# Designing a minibinder for gibberellin-regulated protein 7

This site on gibberellin-regulated protein 7 from *Arabidopsis thaliana* poses a problem of mixed chemistry. Methionine, tyrosine and proline side chains offer nonpolar surface, but they lie among lysines, an arginine and exposed loop backbone. A binder has to cover the former while leaving the polar groups with partners or access to water.

Target sequence: TISDAFGSGAVAPAPQSKDGPALEKWCGQKCEGRCKEAGMKDRCLKYCGICCKDCQCVPSGTYGNKHECACYRDKLSSKGTPKCP

Starting minibinder, 92 residues: NLEKLLEEGNERIKQELAIYGNDEDDPEMKKLIKELKEIKKKFASDEVKEKVKKLSDKEFIKYLKKVSGKDEKFFKKFKNPKFLKILFILNV

Backbone model:
């Protein structure tokens, strides 16, 4: 899966990172599912998309399960608070 | 189990506002959250909360526009009137 990508910036690129468009499409699909029940869908899609592109992972379900994606779980805003929905 | 779904919706709203309101790159959202807090003060009393709970969705939006001074476009940022009732009325 795309989520198998090595997030440390190591020599081997993610085998799922075909090109930017493929990741972008995959993230769009995952974030649509993640944000299905969001109260502010546009904002949810924006932040989920940013996090997904950086982490190549989105937790399952519409809420919680962030343990599934350590990068997504741990990404912080400039104020040190959680950034990803 | 309807109340359980409403409480879950309330927790989602809290999470979303915390995330979006703390991003320095999103000053529009910071302004929105401040405006929402001011509107929420209009629903602080139990008397108002009980009155609003009996309103239909259309009546609620009309009331909300009246007390907030905002038009319907402002509230379109949110999922639906039920979500707005959760946002302004439910205590958790």
């Amino acid at each position: 899966t795309i989520s198998d990508a090595f997030g440390s910036g190591a020599v081997a690129p993610a085998p799922q990172s075909k090109d930017g468009p493929a990741l972008e499409k995959w993230c769009g699909q995952k974030c649509e599912g993640r944000c299905k029940e969001a109260g502010m869908k546009d904002r949810c899609l924006k932040y989920c998309g940013i996090c997904c592109k950086d982490c190549q992972c989105v937790p399952s379900g519409t809420y919680g399960n962030k343990h599934e994606c350590a990068c997504y779980r741990d990404k912080l805003s400039s104020k040190g608070t959680p950034k990803c929905p | 189990n309807l109340e359980k779904l409403l409480e879950e919706g309330n927790e989602r709203i809290k999470q979303e506002l915390a995330i979006y309101g703390n991003d320095e790159d999103d000053p529009e959202m910071k302004k929105l959250i401040k405006e929402l807090k001011e509107i929420k003060k209009k629903f602080a009393s139990d008397e108002v909360k009980e009155k609003v709970k009996k309103l239909s969705d259309k009546e609620f939006i009309k009331y909300l526009k009246k007390v907030s001074g905002k038009d319907e476009k402002f509230f379109k940022k949110f999922k639906n009137p039920k979500f707005l009732k959760i946002l302004f009325i439910l205590n958790v």

All structures and outcomes here are computed predictions rather than measurements, and real binding may differ.

At the start, the binder's first helix carries much of the interface. Its E16 hydrogen-bonds to the backbone of target G39 and M40, I19 rests on target K83 and P85, and Y20 lies against target M40, R43, C44 and Y47. Further along, binder D26 and E28 form salt bridges with target R43. Each trial mutates the best design so far, called the reference, and is compared with it.

## 1. L32I/K77N

L32I/K77N ranks higher than the starting design and becomes the reference. In binder helix 2, L32 only grazes target M40, whereas isoleucine packs against it. In helix 5, K77 skims target G39 and M40, while asparagine hydrogen-bonds to target R43. Either gain could outweigh the losses, which include the salt bridge from binder K79 to target E37.

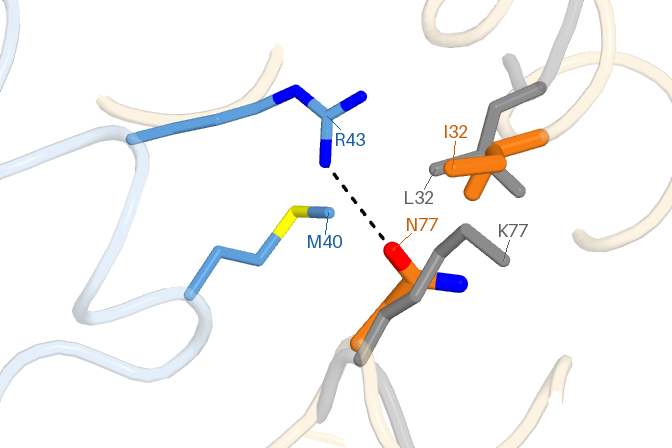
K77N and L32I, with old side chains in gray, new ones in orange, and target M40 and R43 in blue. Throughout, dashed lines are the polar contacts of just the one model drawn; only those that persist from model to model count as bonds in the text.

## 2. E16Y/Y20P/N77Y

E16Y/Y20P/N77Y ranks far lower and is dropped. The mutant has no reliable pose, so only the old contacts can be read. The mutations remove side chains that hydrogen-bond to the target's G39, M40 and C44 backbone and to its R43. Proline, lacking an amide hydrogen, may also distort helix 1.

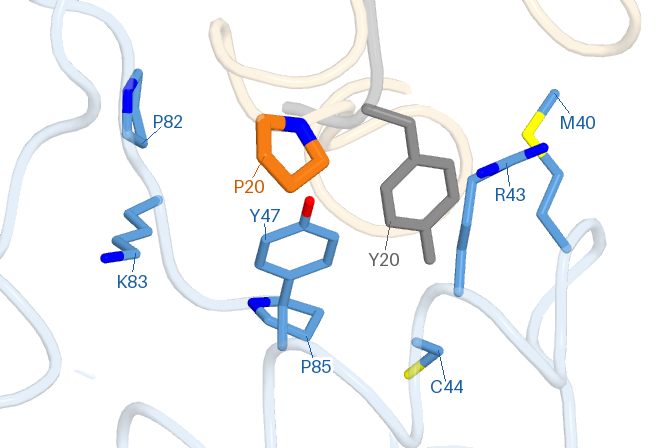
Y20P with target M40, R43, C44, Y47 and P85.

## 3. A18L/M29A/K31Q

With A18L/M29A/K31Q the design ranks higher, and all three mutations carry forward. Leucine extends helix 1 onto target T81 and P82, where alanine has no stable contact. In helix 2, A29 keeps methionine's contact with target R43 but gives up M40, and position 31 stays off the interface.

Binder I19 also gains target Y47 and P82, and binder D23 pairs with target K83, although the bond from binder N77 to target R43 disappears. More bulk at 18 and less at 29 may let the binder settle more closely.

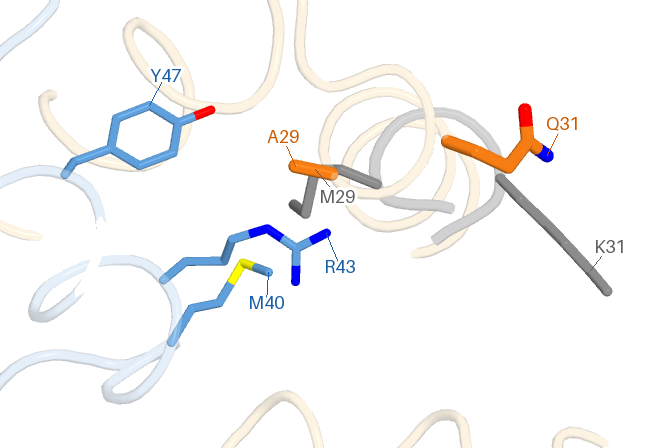
M29A and K31Q with target M40, R43 and Y47.

## 4. E8L/E16Q/N80D

The reference stays, as E8L/E16Q/N80D ranks far lower. In helix 1, L8 loses glutamate's contact with target Y63, and Q16 no longer hydrogen-bonds to the target's G39 and M40 backbone. Binder loop residue 80 likewise loses its bond to the backbone of target E37. Swapping carboxylates and amides preserves shape but changes donors and acceptors, which plausibly spoils the match to this target loop.

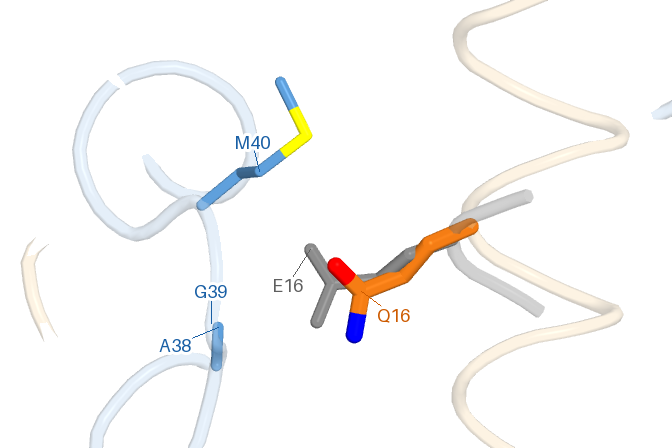
E16Q beside target A38, G39 and M40.

## 5. E11Y/I19F/D26T

E11Y/I19F/D26T ranks far lower and is set aside. In the reference, binder E11 lies on target Y63, I19 fits among target Y47, P82, K83 and P85, and loop residue D26 engages target R43 and Y47. The mutant cannot be placed with confidence. Phenylalanine may be too large for its niche, and threonine cannot keep the salt bridge, but neither effect is isolated.

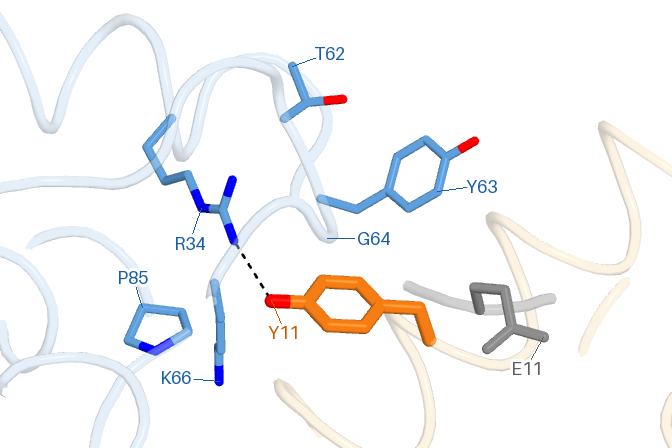
E11Y with target T62, Y63, G64 and K66.

## 6. L18A/D26E/I32M

Combining L18A/D26E/I32M ranks far lower, leaving the reference unchanged. No dependable pose emerges. The mutations disturb separate patches: binder L18 on target T81 and P82, D26 on target R43 and Y47, and I32 on target M40. Since glutamate keeps the charge at 26, any harm there would presumably come from its length.

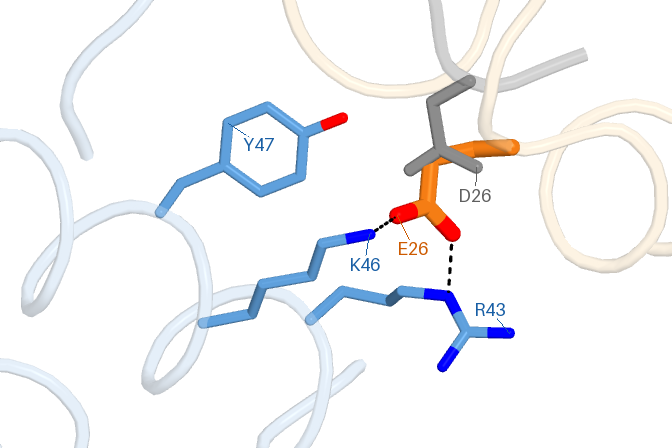
D26E near target R43, K46 and Y47.

## 7. E24D/F60L/I86L

E24D/F60L/I86L ranks higher and takes over as the reference. Binder loop residue 24 only brushes target S78 and K79, before and after. Positions 60 in helix 4 and 86 in helix 6 make no lasting contact with the target. The contacts do not explain the gain, though packing within the binder might.

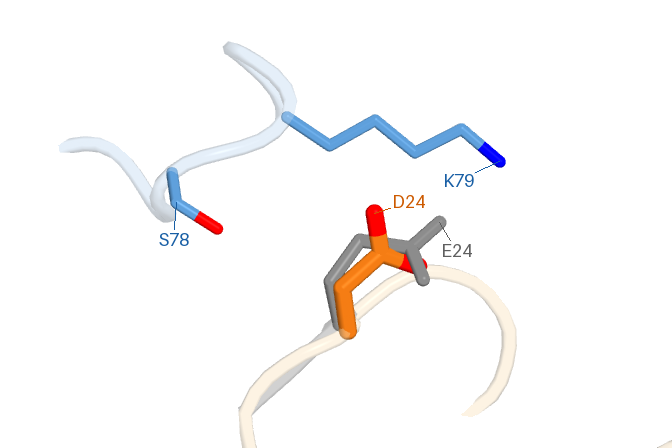
E24D beside target S78 and K79.

## 8. L18A/D24E/A29M

Restoring starting residues through L18A/D24E/A29M ranks far lower, so the reversions are discarded. Binder A18 loses leucine's contact with target P82, E24 now leans on target K79, and M29 still meets target R43. Elsewhere, binder I19 slips off target P82 and E28 loses its salt bridge with target R43. This fits the idea that positions 18 and 29 influence how the binder sits, without separating their effects.

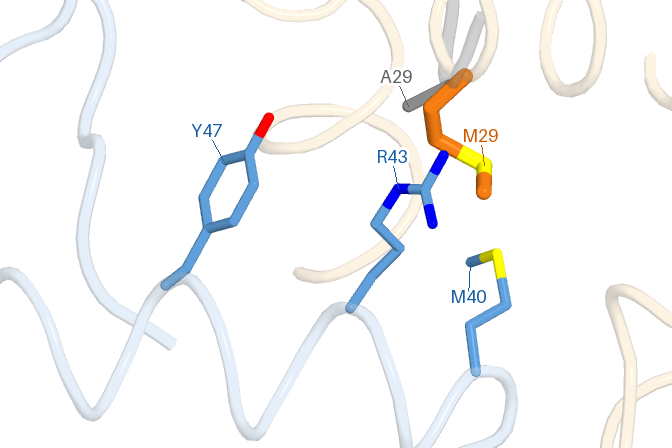
A29M with target M40, R43 and Y47.

## 9. F83L

On its own, F83L ranks lower and is not kept. The phenylalanine in binder helix 6 lies against target G39, whereas leucine only skims the target's E37 to G39 stretch. Glycine leaves the backbone exposed, and a broad, flat ring probably covers it better than a shorter, branched chain. Binder E16 and I33 also lose their packing on target A38 and M40, respectively.

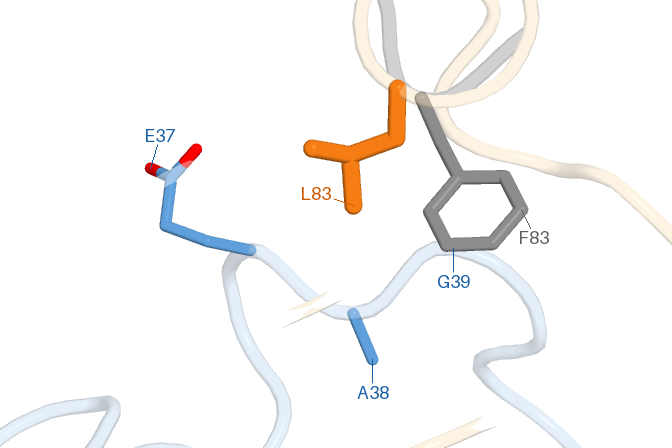
F83L beside target E37, A38 and G39.

## 10. E16I/Y20T/N22F

E16I/Y20T/N22F, all in helix 1, ranks far lower and is rejected. Its placement on the target is too uncertain to interpret. Isoleucine cannot reproduce E16's hydrogen bonds to the target backbone, and threonine lacks the reach of Y20 across target M40, R43 and Y47 to C44. Phenylalanine also cannot replace the hydrogen bond from binder N22 to target K79. Any of these could contribute.

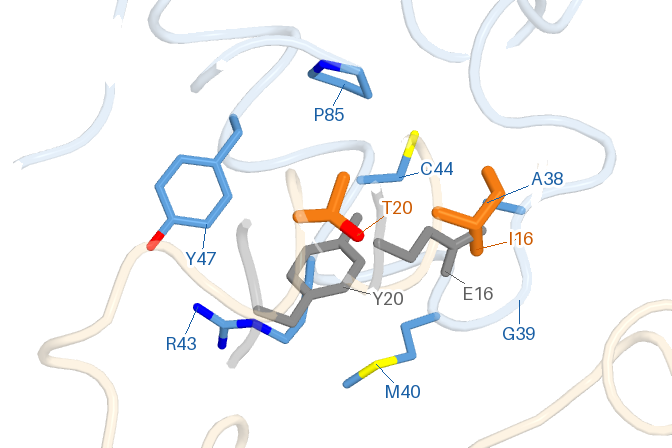
Y20T and E16I, with the old binder laid onto the new pose, near target G39, M40, R43, C44 and Y47.

## 11. Q15W/E28Y/N80Y

The aromatic set Q15W/E28Y/N80Y ranks far lower, and the reference holds. In helix 1, W15 trades a hydrogen bond to target K66 and contact with P85 for packing on P82. In helix 2, Y28 forfeits the salt bridge with target R43. Binder Y80 exchanges a backbone bond at target E37 for contact with target K36 and K41, including a hydrogen bond to the latter. The new contacts apparently do not make up for the displaced polar ones.

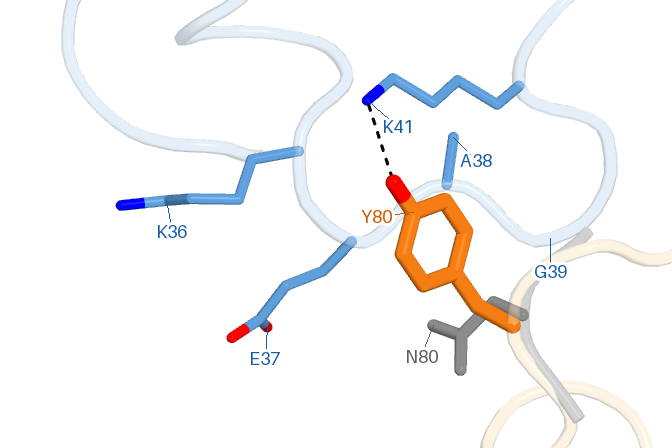
N80Y with target K36, E37, G39 and K41.

## 12. D26E/Q31K/I32L

D26E/Q31K/I32L ranks far lower and goes no further. Binder D26 pairs with target R43 and hydrogen-bonds to Y47. The longer E26 pairs with target K46 instead and touches Y47 without that bond. Binder position 31 remains out of contact, and L32 still packs against target M40. The redirected carboxylate is therefore the likeliest cause, though it is not tested alone.

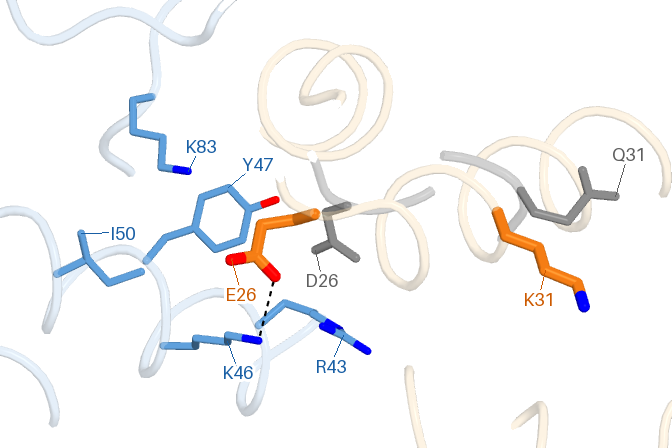
D26E and Q31K with target R43, K46 and Y47.

## 13. L18I/A29P

With L18I/A29P the design ranks far lower, and neither mutation is retained. Binder residue 18 shifts from target P82 to T81, and its neighbour I19 loses P82 as well. Binder P29 still contacts target R43, but proline may strain helix 2. Branching near the backbone at 18 could also change the seating of helix 1.

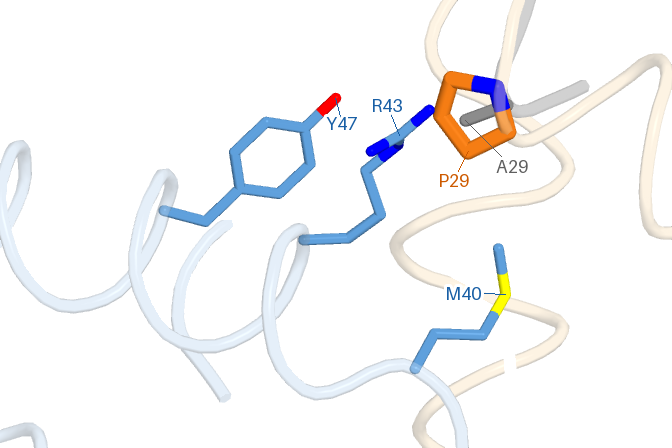
A29P near target M40, R43 and Y47.

## 14. L18E/D24E/F88M

L18E/D24E/F88M ranks about level with the reference, which stays. Binder E18 packs against target P82 as leucine does, suggesting that reach matters more here than a wholly nonpolar side chain. Binder E24 gains a salt bridge with target K79, while the binder's own K79 loses one with target D42. Position 88 in helix 6 remains off the interface.

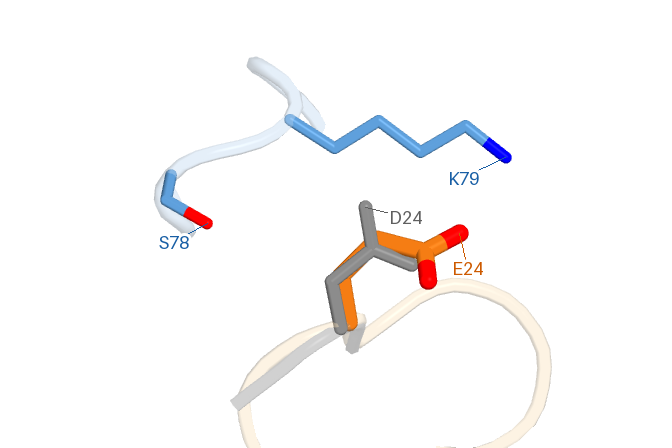
D24E beside target S78 and K79.

## 15. R12W

R12W leaves the ranking essentially unchanged and is not adopted. In helix 1, arginine contacts target E37 and Y63 and hydrogen-bonds to T62, whereas tryptophan lies on target A38 and Y63. Binder E11 gains a backbone hydrogen bond to target Y63, while L18 loses target P82. The exchanges seem to balance, so the bond to T62 looks replaceable.

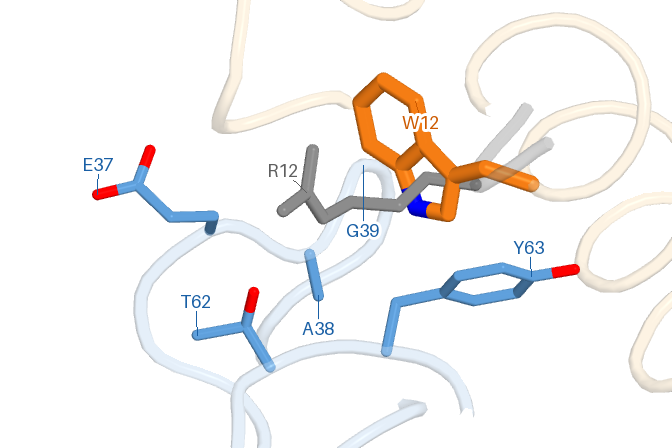
R12W with target E37, A38, T62 and Y63.

## 16. L87Y

L87Y ranks slightly higher and becomes the reference. Neither residue at this helix 6 position makes a persistent contact with the target. The contacts offer no explanation for the small gain, which may arise within the binder.

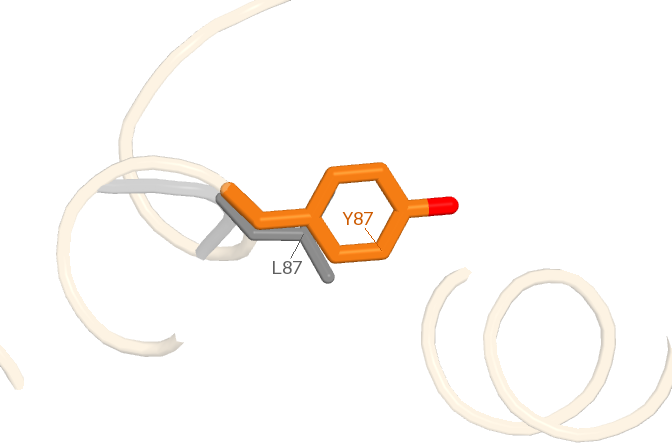
L87Y, with no target residue close enough to be drawn.

## 17. F43L/I61L/K65I

F43L/I61L/K65I ranks about the same, so the reference is retained. Binder position 43 in helix 2 and positions 61 and 65 in helix 4 do not engage the target in either form. Elsewhere, binder K82 gains a salt bridge with target E37 and R12 loses contact with target Y63, with no evident net effect.

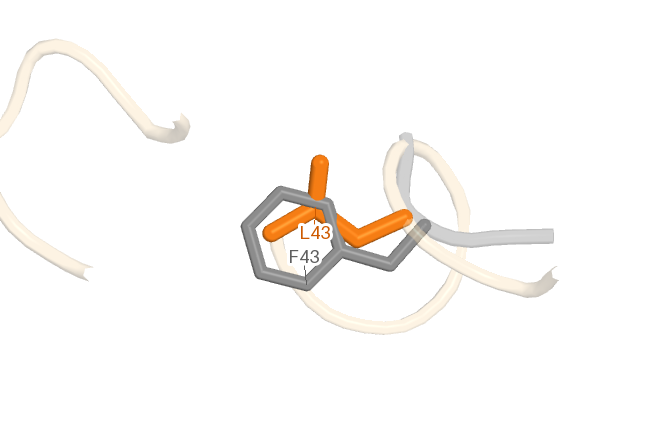
F43L, with no target residue near enough to show.

## 18. E8I/I19L/K41I

E8I/I19L/K41I ranks lower and is left behind. Binder position 8 keeps its contact with target Y63, and position 41 in helix 2 stays clear of the target. Binder L19 holds target P82, K83 and P85 but exchanges Y47 for C84. Nearby, binder Q15 moves from target K66 and P85 to Y63 and G64. Isoleucine's shape may better span the target's helix and C-terminal loop, although the other mutations could contribute.

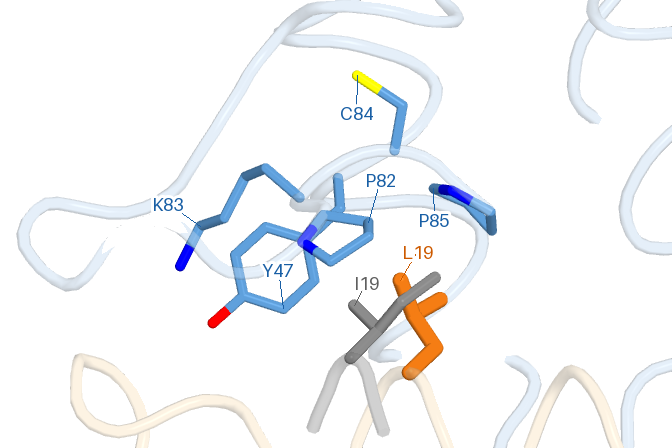
I19L with target Y47, P82, K83, C84 and P85.

## 19. F43L/V52I/V67E

F43L/V52I/V67E ranks slightly higher and is carried forward. These positions, in binder helices 2, 3 and 4, have no stable target contact before or after, so the interface does not account for the gain. F43L also appears in the neutral trial 17, and its own contribution remains unresolved.

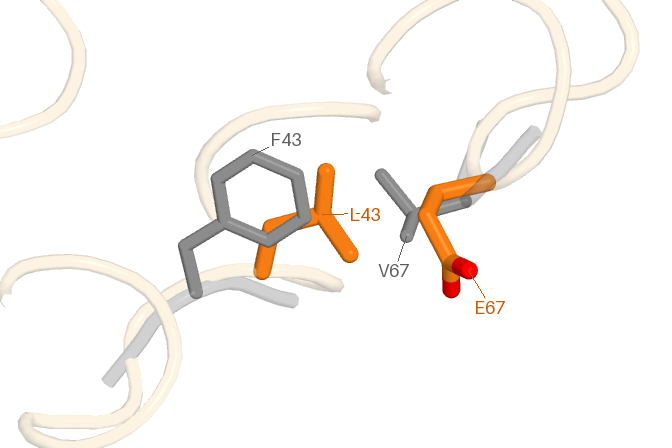
F43L and V67E, with no target residue close enough to be drawn.

## The best design

The design from trial 19 is the best overall and ranks far higher than the start, with a confidently predicted interface. It carries A18L/E24D/M29A/K31Q/L32I/F43L/V52I/F60L/V67E/K77N/I86L/L87Y.

Final sequence: NLEKLLEEGNERIKQELLIYGNDDDDPEAKQIIKELKEIKKKLASDEVKEKIKKLSDKELIKYLKKESGKDEKFFKNFKNPKFLKLYFILNV

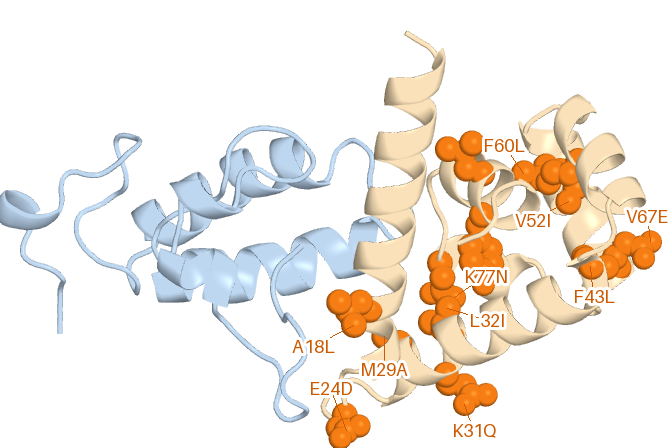
The final complex, with the target in pale blue, the binder in pale orange, and side chains that differ from the start as orange spheres.

## What this target wants from a binder

The predictions favor a helix that combines backbone recognition with close packing. Binder E16 supplies a carboxylate for the backbone of target G39 and M40. I19 links target Y47 to P82, K83 and P85, while Y20 covers target M40, R43 and Y47 and hydrogen-bonds to the C44 backbone. At binder position 18, leucine and glutamate both reach target P82.

Beyond that helix, the favored designs place their acids precisely: binder D23 at target Y47 and K83, the short D26 at target R43 and Y47, and E28 at target R43. They keep a small alanine at 29 and surround target M40 with binder I32, I33 and F78. Binder N80 offers an amide to the backbone of target E37, and F83 lays a ring over target G39. The preference for phenylalanine over leucine there is isolated by a single mutation, whereas most others are inferred from combinations or contacts.

The predictions argue against replacing E16 or Y20, lengthening or neutralizing D26, reshaping I19, putting proline at 20 or 29, or exchanging the polar residues at 15, 28 and 80 together for aromatics. Binder positions 12 and 24 appear more tolerant. Mutations away from the interface can also raise the ranking, so the binder's scaffold is worth varying while the central contacts are preserved.